# Reshaping a minibinder against an archaeal UPF0033 domain

The target was a UPF0033 domain-containing protein from a Thermoproteota archaeon.

Target sequence: MSRASPPKVDLRGRKSPLPVVKVAKVVKKIKPGTSAEFLIDDLRSLEDIQKWAERTGNKITRLEDQGGFWRVVVRKRL

The 68-residue starting binder: DEEEEYLFWSEKYDRKLMKLLRKLYAELEREVAAKGGSEEAEEELQDRFFEKIGNIDDKDVLKVEEDD

Predicted complex (target, then binder):
Amino acid sequence: MSRASPPKVDLRGRKSPLPVVKVAKVVKKIKPGTSAEFLIDDLRSLEDIQKWAERTGNKITRLEDQGGFWRVVVRKRL
Amino acid sequence: DEEEEYLFWSEKYDRKLMKLLRKLYAELEREVAAKGGSEEAEEELQDRFFEKIGNIDDKDVLKVEEDD
């Protein structure tokens, strides 16, 4: 249907700072105001992504523990 | 192009990216140490780092040559 899930980007198995860089590159390519979902299993990387979002004006709209990794949804700023 | 997307997720791409990031981080750390490690310098370092990673393009990563 027209309401598809955000792109899902699996970054598990990668350590800081790789995930935040890949997040930034993915978010650069999506339309403003839209979202992408990232799977993260490295705590330091989760912290990097949170700081990156704050400093760049992007927003984490969902952060959920999935029992071994986190599901992080990032919305690109306008 | 299929190869570009495959490379983005590949271990080879990750090695090139880490090499580039390690050099960037080392340069920024050196600049902070030369400034005496002030809190303002560290905040600037983080801001510059996050700005630079948002501007890294696949072409920049792929230009990183092999080890050695």
């Amino acid at each position: 249907m027209s309401r598809a899930s955000p792109p899902k980007v699996d970054l598990r198995g990668r350590k800081s700072p790789l995930p935040v860089v890949k997040v930034a590159k993915v978010v650069k390519k999506i339309k403003p105001g839209t979202s992408a979902e990232f799977l993260i299993d490295d705590l330091r990387s989760l912290e990097d992504i949170q700081k990156w979002a704050e400093r760049t004006g992007n927003k984490i709209t969902r952060l959920e523990d999935q029992g071994g990794f986190w599901r992080v949804v990032v919305r690109k700023r306008l | 192009d299929e190869e570009e997307e495959y490379l983005f997720w590949s271990e080879k791409y990750d090695r090139k990216l880490m090499k580039l990031l390690r050099k960037l981080y080392a340069e920024l750390e050196r600049e902070v140490a030369a400034k005496g490690g002030s809190e303002e310098a560290e905040e600037e370092l983080q801001d510059r780092f996050f700005e630079k990673i948002g501007n890294i393009d696949d072409k920049d990563v792929l230009k990183v040559e092999e080890d050695d």

The target's site combined a nonpolar patch (Pro17, Leu18, Val20, Val21, Ala24 and Trp52) with many positive side chains, including Arg14, Lys22, Lys25, Lys29, Lys51 and Arg55. All structures and binding effects here were predicted by a model, and experiments might disagree.

Each step modified the current lead, initially the starting binder. Substituted residues belong to the binder, and their contact partners to the target.

## Step 1

Gln46Glu and Phe50Tyr altered helix 3, where Gln46 hydrogen-bonded to Arg55 and Phe50 lay against Lys51, Trp52 and Arg55. Predicted binding was about the same, so the lead stayed. Glu46 formed salt bridges with Lys51 and Arg55, to no evident benefit, while tyrosine preserved the ring's contacts.

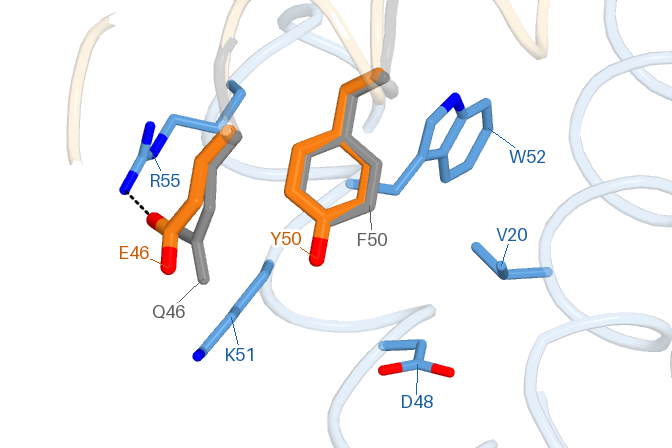
Phe50Tyr and Gln46Glu near Lys51, Trp52 and Arg55, with old side chains gray, new ones orange and target residues blue. In every panel, a dashed line is a polar contact in that particular model; the text counts only contacts that most of the models share.

## Step 2

Gln46Glu returned with Phe50Gln and Leu17Met, which replaced a helix 2 contact with Leu18 and Val21. The variant scored below the lead. Met17 kept both partners, but Glu46 bridged only to Lys51 and Gln50 touched only Arg55. Losing the aromatic ring was a plausible cause.

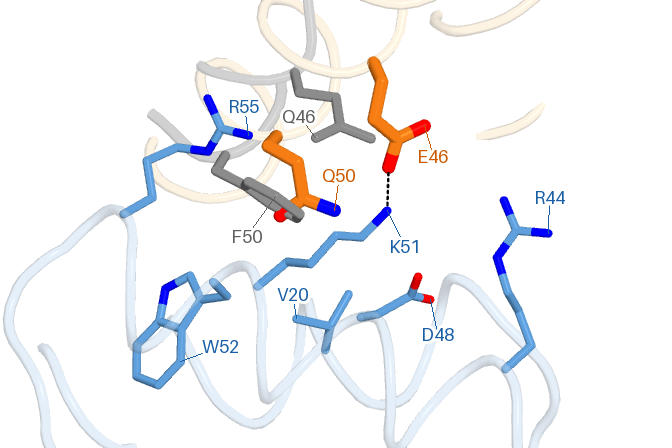
Phe50Gln and Gln46Glu beside target Lys51, Trp52 and Arg55.

## Step 3

Phe8Leu, Ile53Leu and Asn55Glu came next. Phe8, in helix 1, rested on Lys22 and Lys25; Ile53, in helix 3, covered Val20, Val21, Ala24 and Trp52; Asn55 grazed Lys28. Predicted binding was weaker. Leu8 kept only a backbone hydrogen bond to Lys22, Glu55 found no lasting partner, and Leu53 lost Ala24 and Trp52, suggesting that shape mattered as well as hydrophobicity.

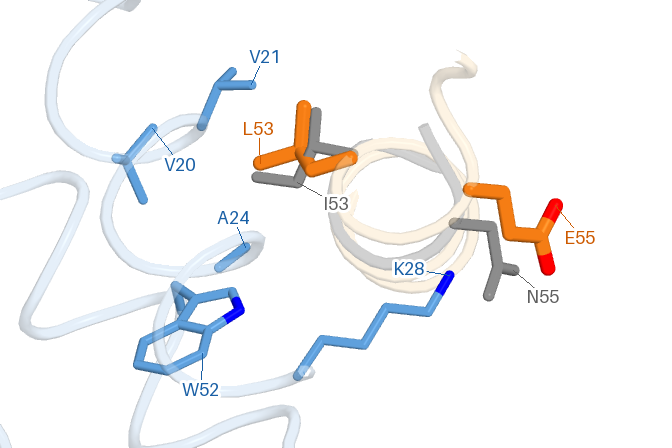
Ile53Leu and Asn55Glu with target Val20, Val21, Ala24, Lys28 and Trp52.

## Step 4

Gln46Glu was paired with Asp47Thr, changing Arg55's hydrogen-bond and salt-bridge partners, respectively. The design scored level with the lead and was set aside. Glu46 bridged to Lys51 and Arg55, while Thr47 hydrogen-bonded to Arg55 and nestled against it. Moving the negative charge may have been an even trade.

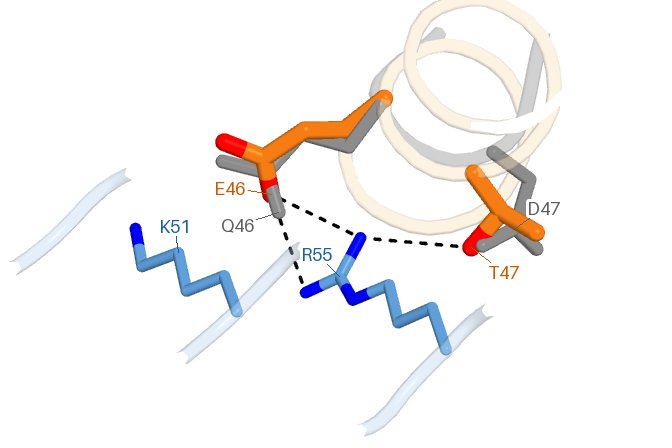
Gln46Glu and Asp47Thr beside target Lys51 and Arg55.

## Step 5

Phe8Val removed the ring lying on Lys22 and Lys25, and Asn55Trp added one near Lys28. Predicted binding hardly changed. Val8 merely brushed Asp10, but Trp55 leaned on Lys28 and binder Tyr6 reached target Lys8, Val9 and Asp10, perhaps compensating.

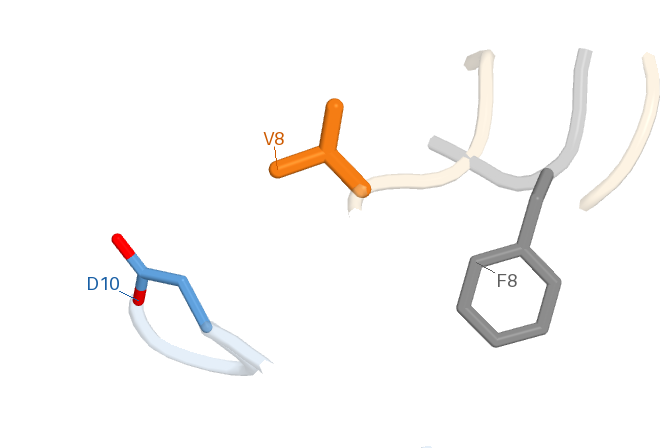
Phe8Val near target Asp10, with the old binder laid onto the new pose.

## Step 6

Asp14Gln, Gly54Asp and Asp58Glu were combined. Asp14, in helix 2, formed salt bridges with Arg14 and Lys22, as Asp58, in helix 4, did with Lys25 and Lys29; Gly54 skimmed Ala24 and Lys28. The set was expected to hurt binding. Gln14 hydrogen-bonded to Arg14, Asp54 to Trp52, and Glu58 bridged only to Lys25. Lost charge pairing probably contributed, and backbone hydrogen bonds to Lys22 and Lys25 also disappeared.

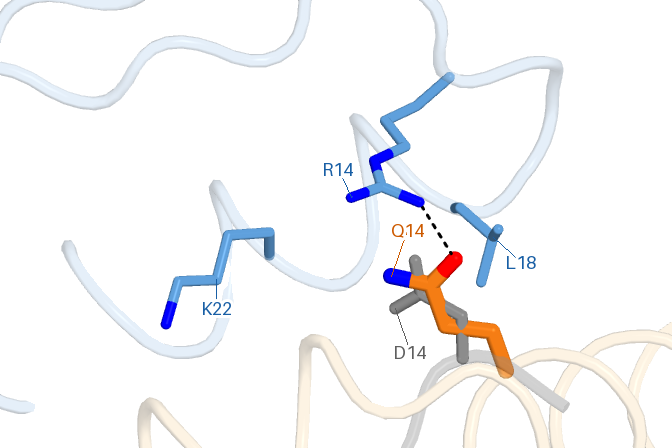
Asp14Gln with target Arg14, Leu18 and Lys22.

## Step 7

Asp14Gln again replaced the partner of Arg14 and Lys22, now with Asn55Gln near Lys28. The pair scored below the lead. Gln14 scarcely reached Arg14 and Leu18, and Gln55 made no persistent contact. Both Gln14 variants pointed toward a need for negative charge here, although neither isolated it.

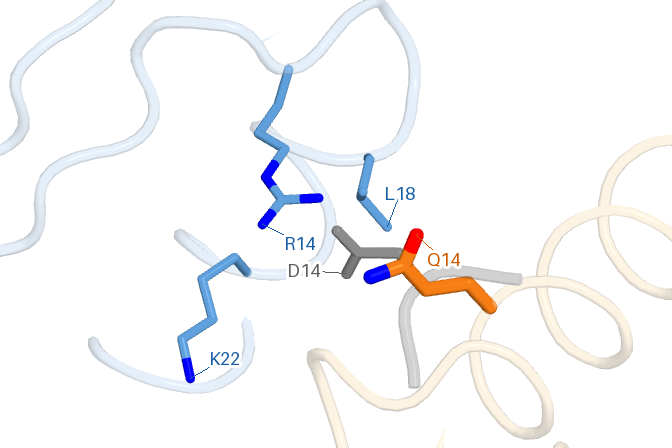
Asp14Gln near target Arg14, Leu18 and Lys22.

## Step 8

Leu17Met changed the contact with Leu18 and Val21, while Asp58Asn neutralized the partner of Lys25 and Lys29. Predicted binding held steady, leaving the lead in place. Met17 retained both contacts and Asn58 hydrogen-bonded to Lys25, so this charge appeared dispensable.

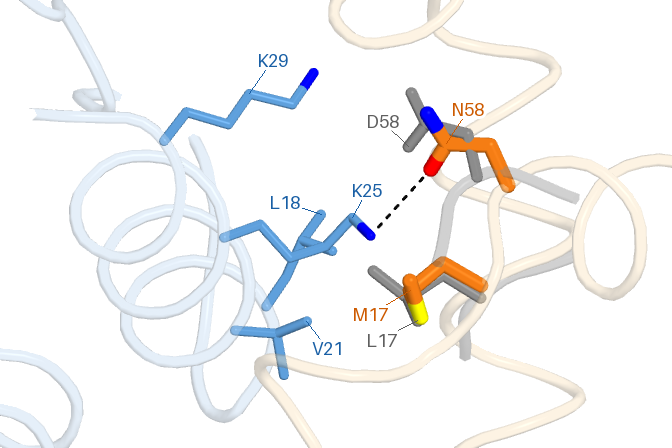
Leu17Met and Asp58Asn with target Leu18, Val21, Lys25 and Lys29.

## Step 9

Met18Ile and Ile53Val both faced the nonpolar patch, Met18 at Pro17 and Leu18, and Ile53 at Val20, Val21, Ala24 and Trp52. Weaker binding was predicted. Ile18 kept only Leu18 and Val53 only Val21; the shorter side chains probably covered too little surface.

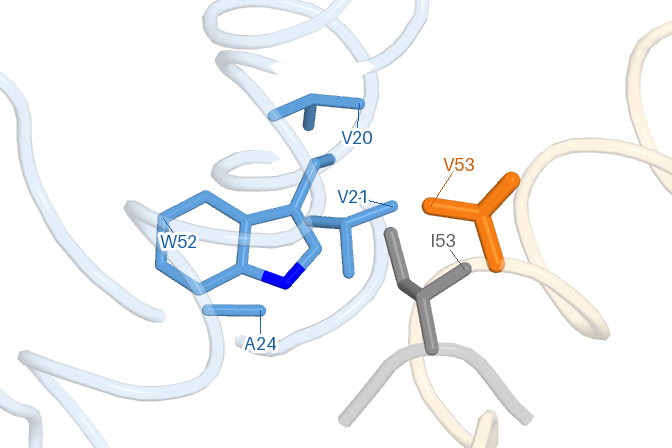
Ile53Val facing target Val20, Val21, Ala24 and Trp52.

## Step 10

Phe8Leu, at the contact with Lys22 and Lys25, accompanied Phe49Pro, at a helix 3 position without a regular target partner. The variant scored far below the lead, and the model could not place it reliably. Proline lacks a backbone NH and may have disrupted the helix.

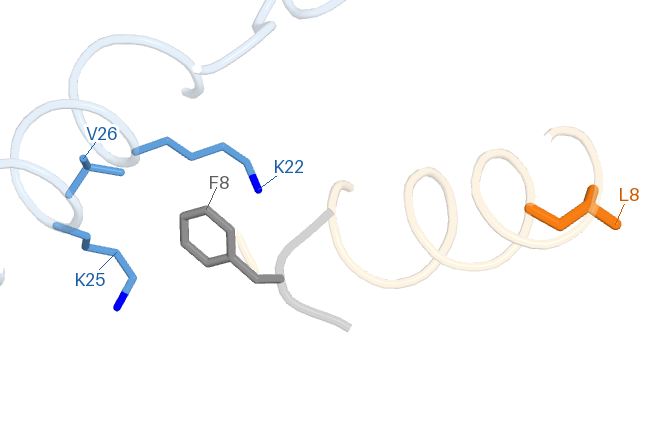
Phe8Leu near target Lys22, Lys25 and Val26, with the variant laid onto the earlier design's pose.

## Step 11

Asp47Gln replaced a salt-bridge partner of Arg55, and Ile56Gln changed a loop residue whose backbone bonded to Lys25. Predicted binding weakened. Gln47 lay against Arg55 and hydrogen-bonded to its backbone, while Gln56 kept the Lys25 bond. Unlike in step 4, no new acid offset the lost charge, which may have mattered.

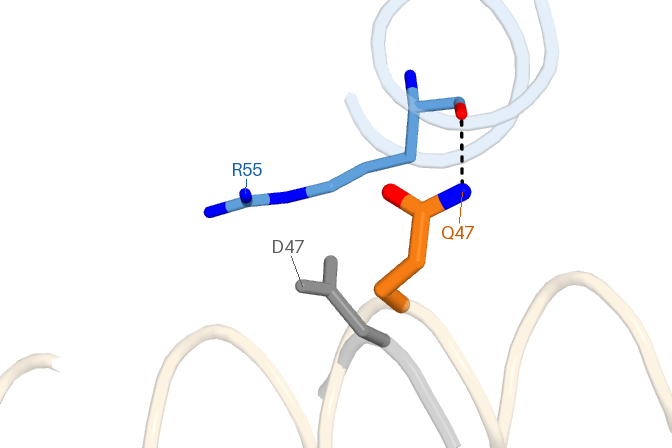
Asp47Gln beside target Arg55.

## Step 12

Glu43Asp, Phe50Ala and Ile56Ser shortened three side chains. Glu43 had grazed Arg55, Phe50 had covered Lys51, Trp52 and Arg55, and Ile56 had bonded to Lys25 through its backbone. Predicted binding was much weaker, with no trustworthy arrangement of the complex. As in step 2, removing the ring was a likely contributor.

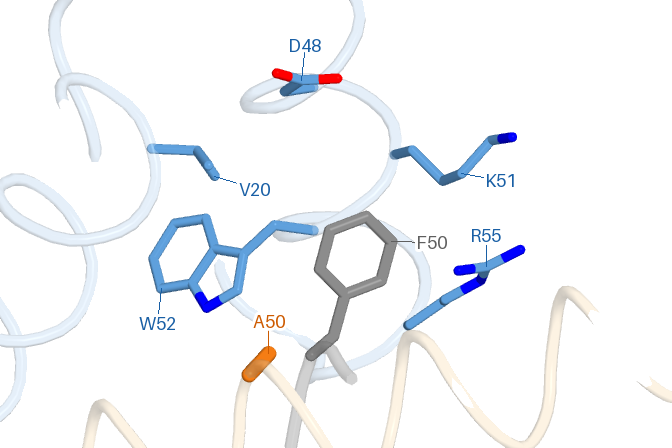
Phe50Ala with target Val20, Lys51, Trp52 and Arg55.

## Step 13

Trp9Asn replaced a helix 1 ring touching Val9, Leu11 and Arg14, and Glu51Lys reversed a helix 3 charge that had no stable partner. Predicted binding was stronger, and this became the current lead. Asn9 kept only a backbone hydrogen bond to Arg14, binder Lys51 brushed Arg55, and binder Phe50 gained Val20. These contacts did not readily explain the improvement.

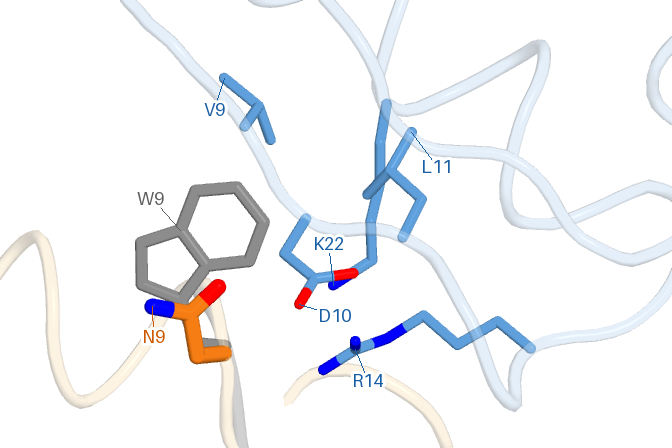
Trp9Asn near target Val9, Leu11 and Arg14.

## Step 14

Phe8Met and Phe50Tyr changed two rings, the first now on Lys22 and Val26, the second on Val20, Lys51, Trp52 and Arg55. The variant scored alongside the lead and was not kept. Met8 retained just the backbone bond to Lys22, and Tyr50 lost only Val20. Position 8 again seemed not to require a ring.

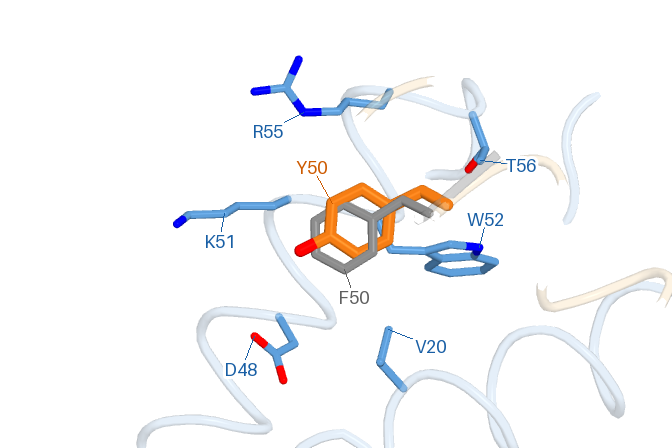
Phe50Tyr among target Val20, Lys51, Trp52 and Arg55.

## Step 15

Phe50Tyr, at the same four-residue contact, was combined with Gln46Trp, where glutamine now only skimmed Lys51. This combination was expected to hurt binding. Tyr50 behaved as before, but Trp46 found no consistent partner. A bulky ring may have suited this charged edge poorly.

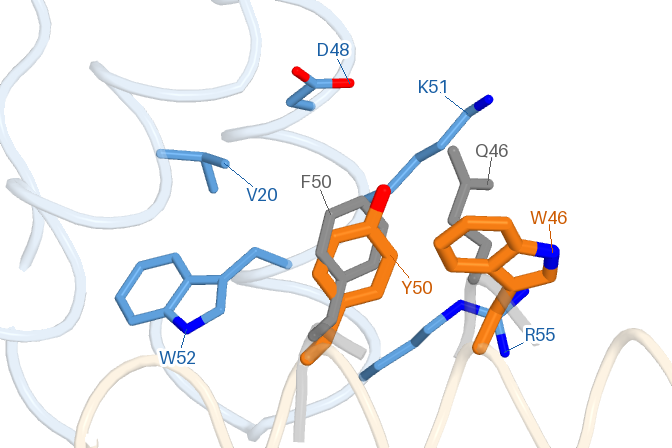
Phe50Tyr and Gln46Trp near target Lys51, Trp52 and Arg55.

## Step 16

Phe50Tyr was next joined by Leu21Val, at a helix 2 residue touching target Val21. The pair scored above the lead and replaced it. Tyr50 held Lys51, Trp52 and Arg55, the new valine kept its partner, and binder Leu17 gained Lys25. Since earlier Tyr50 variants had not improved, the smaller valine may have helped by letting helix 2 settle.

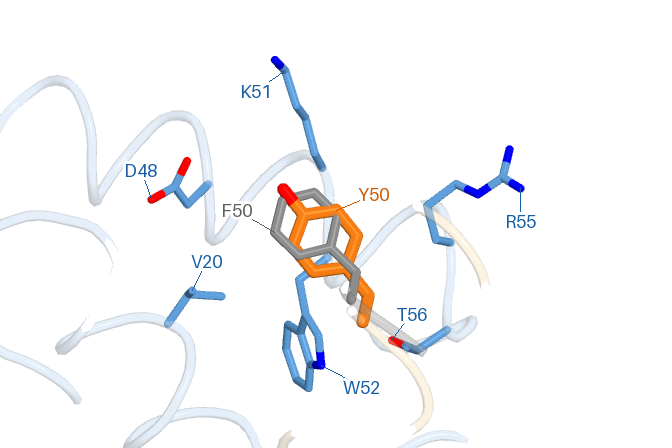
Phe50Tyr beside target Val20, Lys51, Trp52 and Arg55.

## Step 17

Leu17Thr, Met18Trp and Gly54Gln were introduced together. Leu17 had spanned Leu18, Val21, Lys22 and Lys25, Met18 had covered Pro17 and Leu18, and Gly54 had grazed Ala24, Lys25 and Lys28. Predicted binding fell sharply, and no dependable pose emerged. Lost packing at 17 or crowding at 18 or 54 could have been responsible.

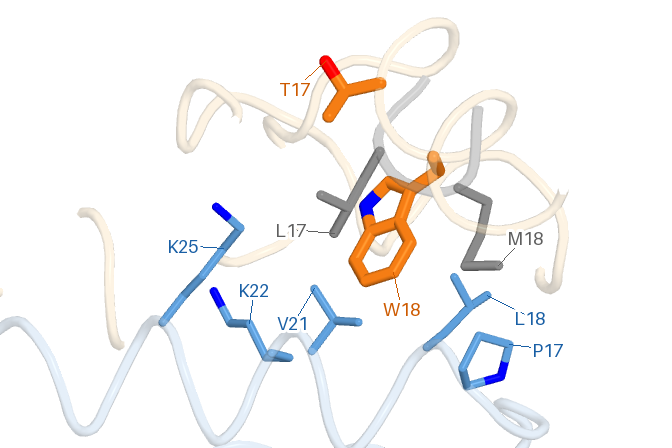
Leu17Thr and Met18Trp with target Pro17, Leu18, Val21, Lys22 and Lys25.

## Step 18

Leu17Gly removed that same four-partner side chain, while Asp47Glu lengthened the acid paired with Arg55. The design scored far below the lead, its placement uncertain. Glycine offers no side-chain packing and destabilizes helices, making it the likelier cause.

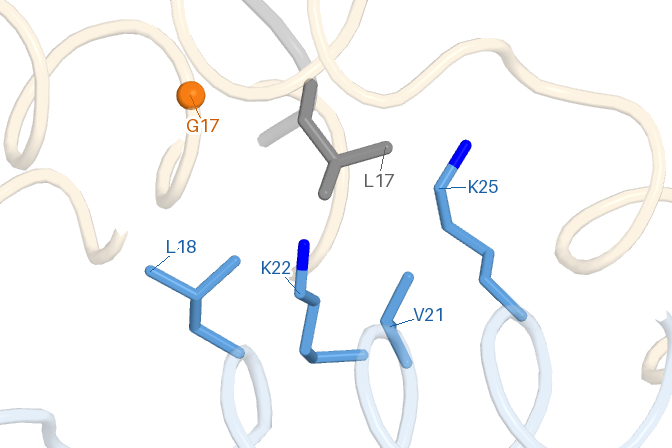
Leu17Gly facing target Leu18, Val21, Lys22 and Lys25.

## Step 19

Tyr6Lys, at a helix 1 position without lasting target contact, accompanied Gln46Glu and Asp47Thr. Gln46 had brushed Lys51 and Arg55, and Asp47 had bridged to Arg55. The trio was expected to help binding and became the lead. Glu46 formed salt bridges with both residues, Thr47 hydrogen-bonded to and packed against Arg55, and Lys6 remained unengaged. The same pair had been neutral in step 4, so the gain may have depended on Lys6 or the intervening substitutions.

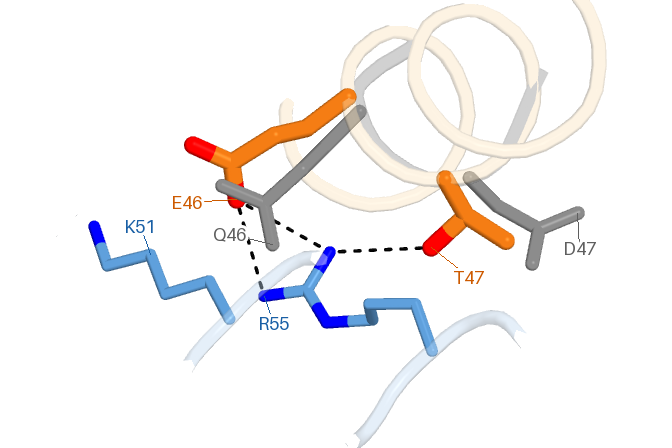
Gln46Glu and Asp47Thr facing target Lys51 and Arg55.

## What the predictions favored

The best design carried Tyr6Lys, Trp9Asn, Leu21Val, Gln46Glu, Asp47Thr, Phe50Tyr and Glu51Lys. It scored far above the starting binder, with a confidently modelled interface.

Final sequence: DEEEEKLFNSEKYDRKLMKLVRKLYAELEREVAAKGGSEEAEEELETRFYKKIGNIDDKDVLKVEEDD

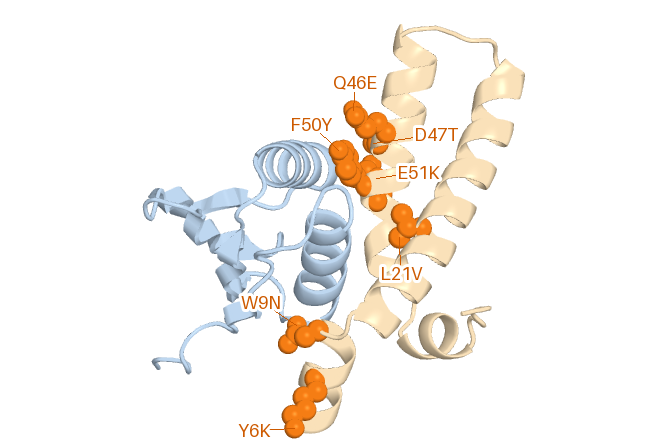
The final complex, with the target pale blue, the binder pale orange and side chains differing from the start as orange spheres.

Substitutions were always tested in groups, so individual preferences remained inferences. The predictions favored covering the target's nonpolar patch with leucine or methionine at binder position 17, methionine at 18, valine at 21 and isoleucine at 53, plus phenylalanine or tyrosine at 50 against Trp52. Around the patch, they favored binder Asp14 facing Arg14 and Lys22, and an acid at 46 or 47 facing Arg55, with Glu46 beside Thr47 in the best design. The rings at 8 and 9 and the charge at 58 appeared negotiable.

The predictions argued against shrinking residues 17, 50 or 53, neutralizing Asp14, placing tryptophan at 18 or 46, and putting proline in helix 3.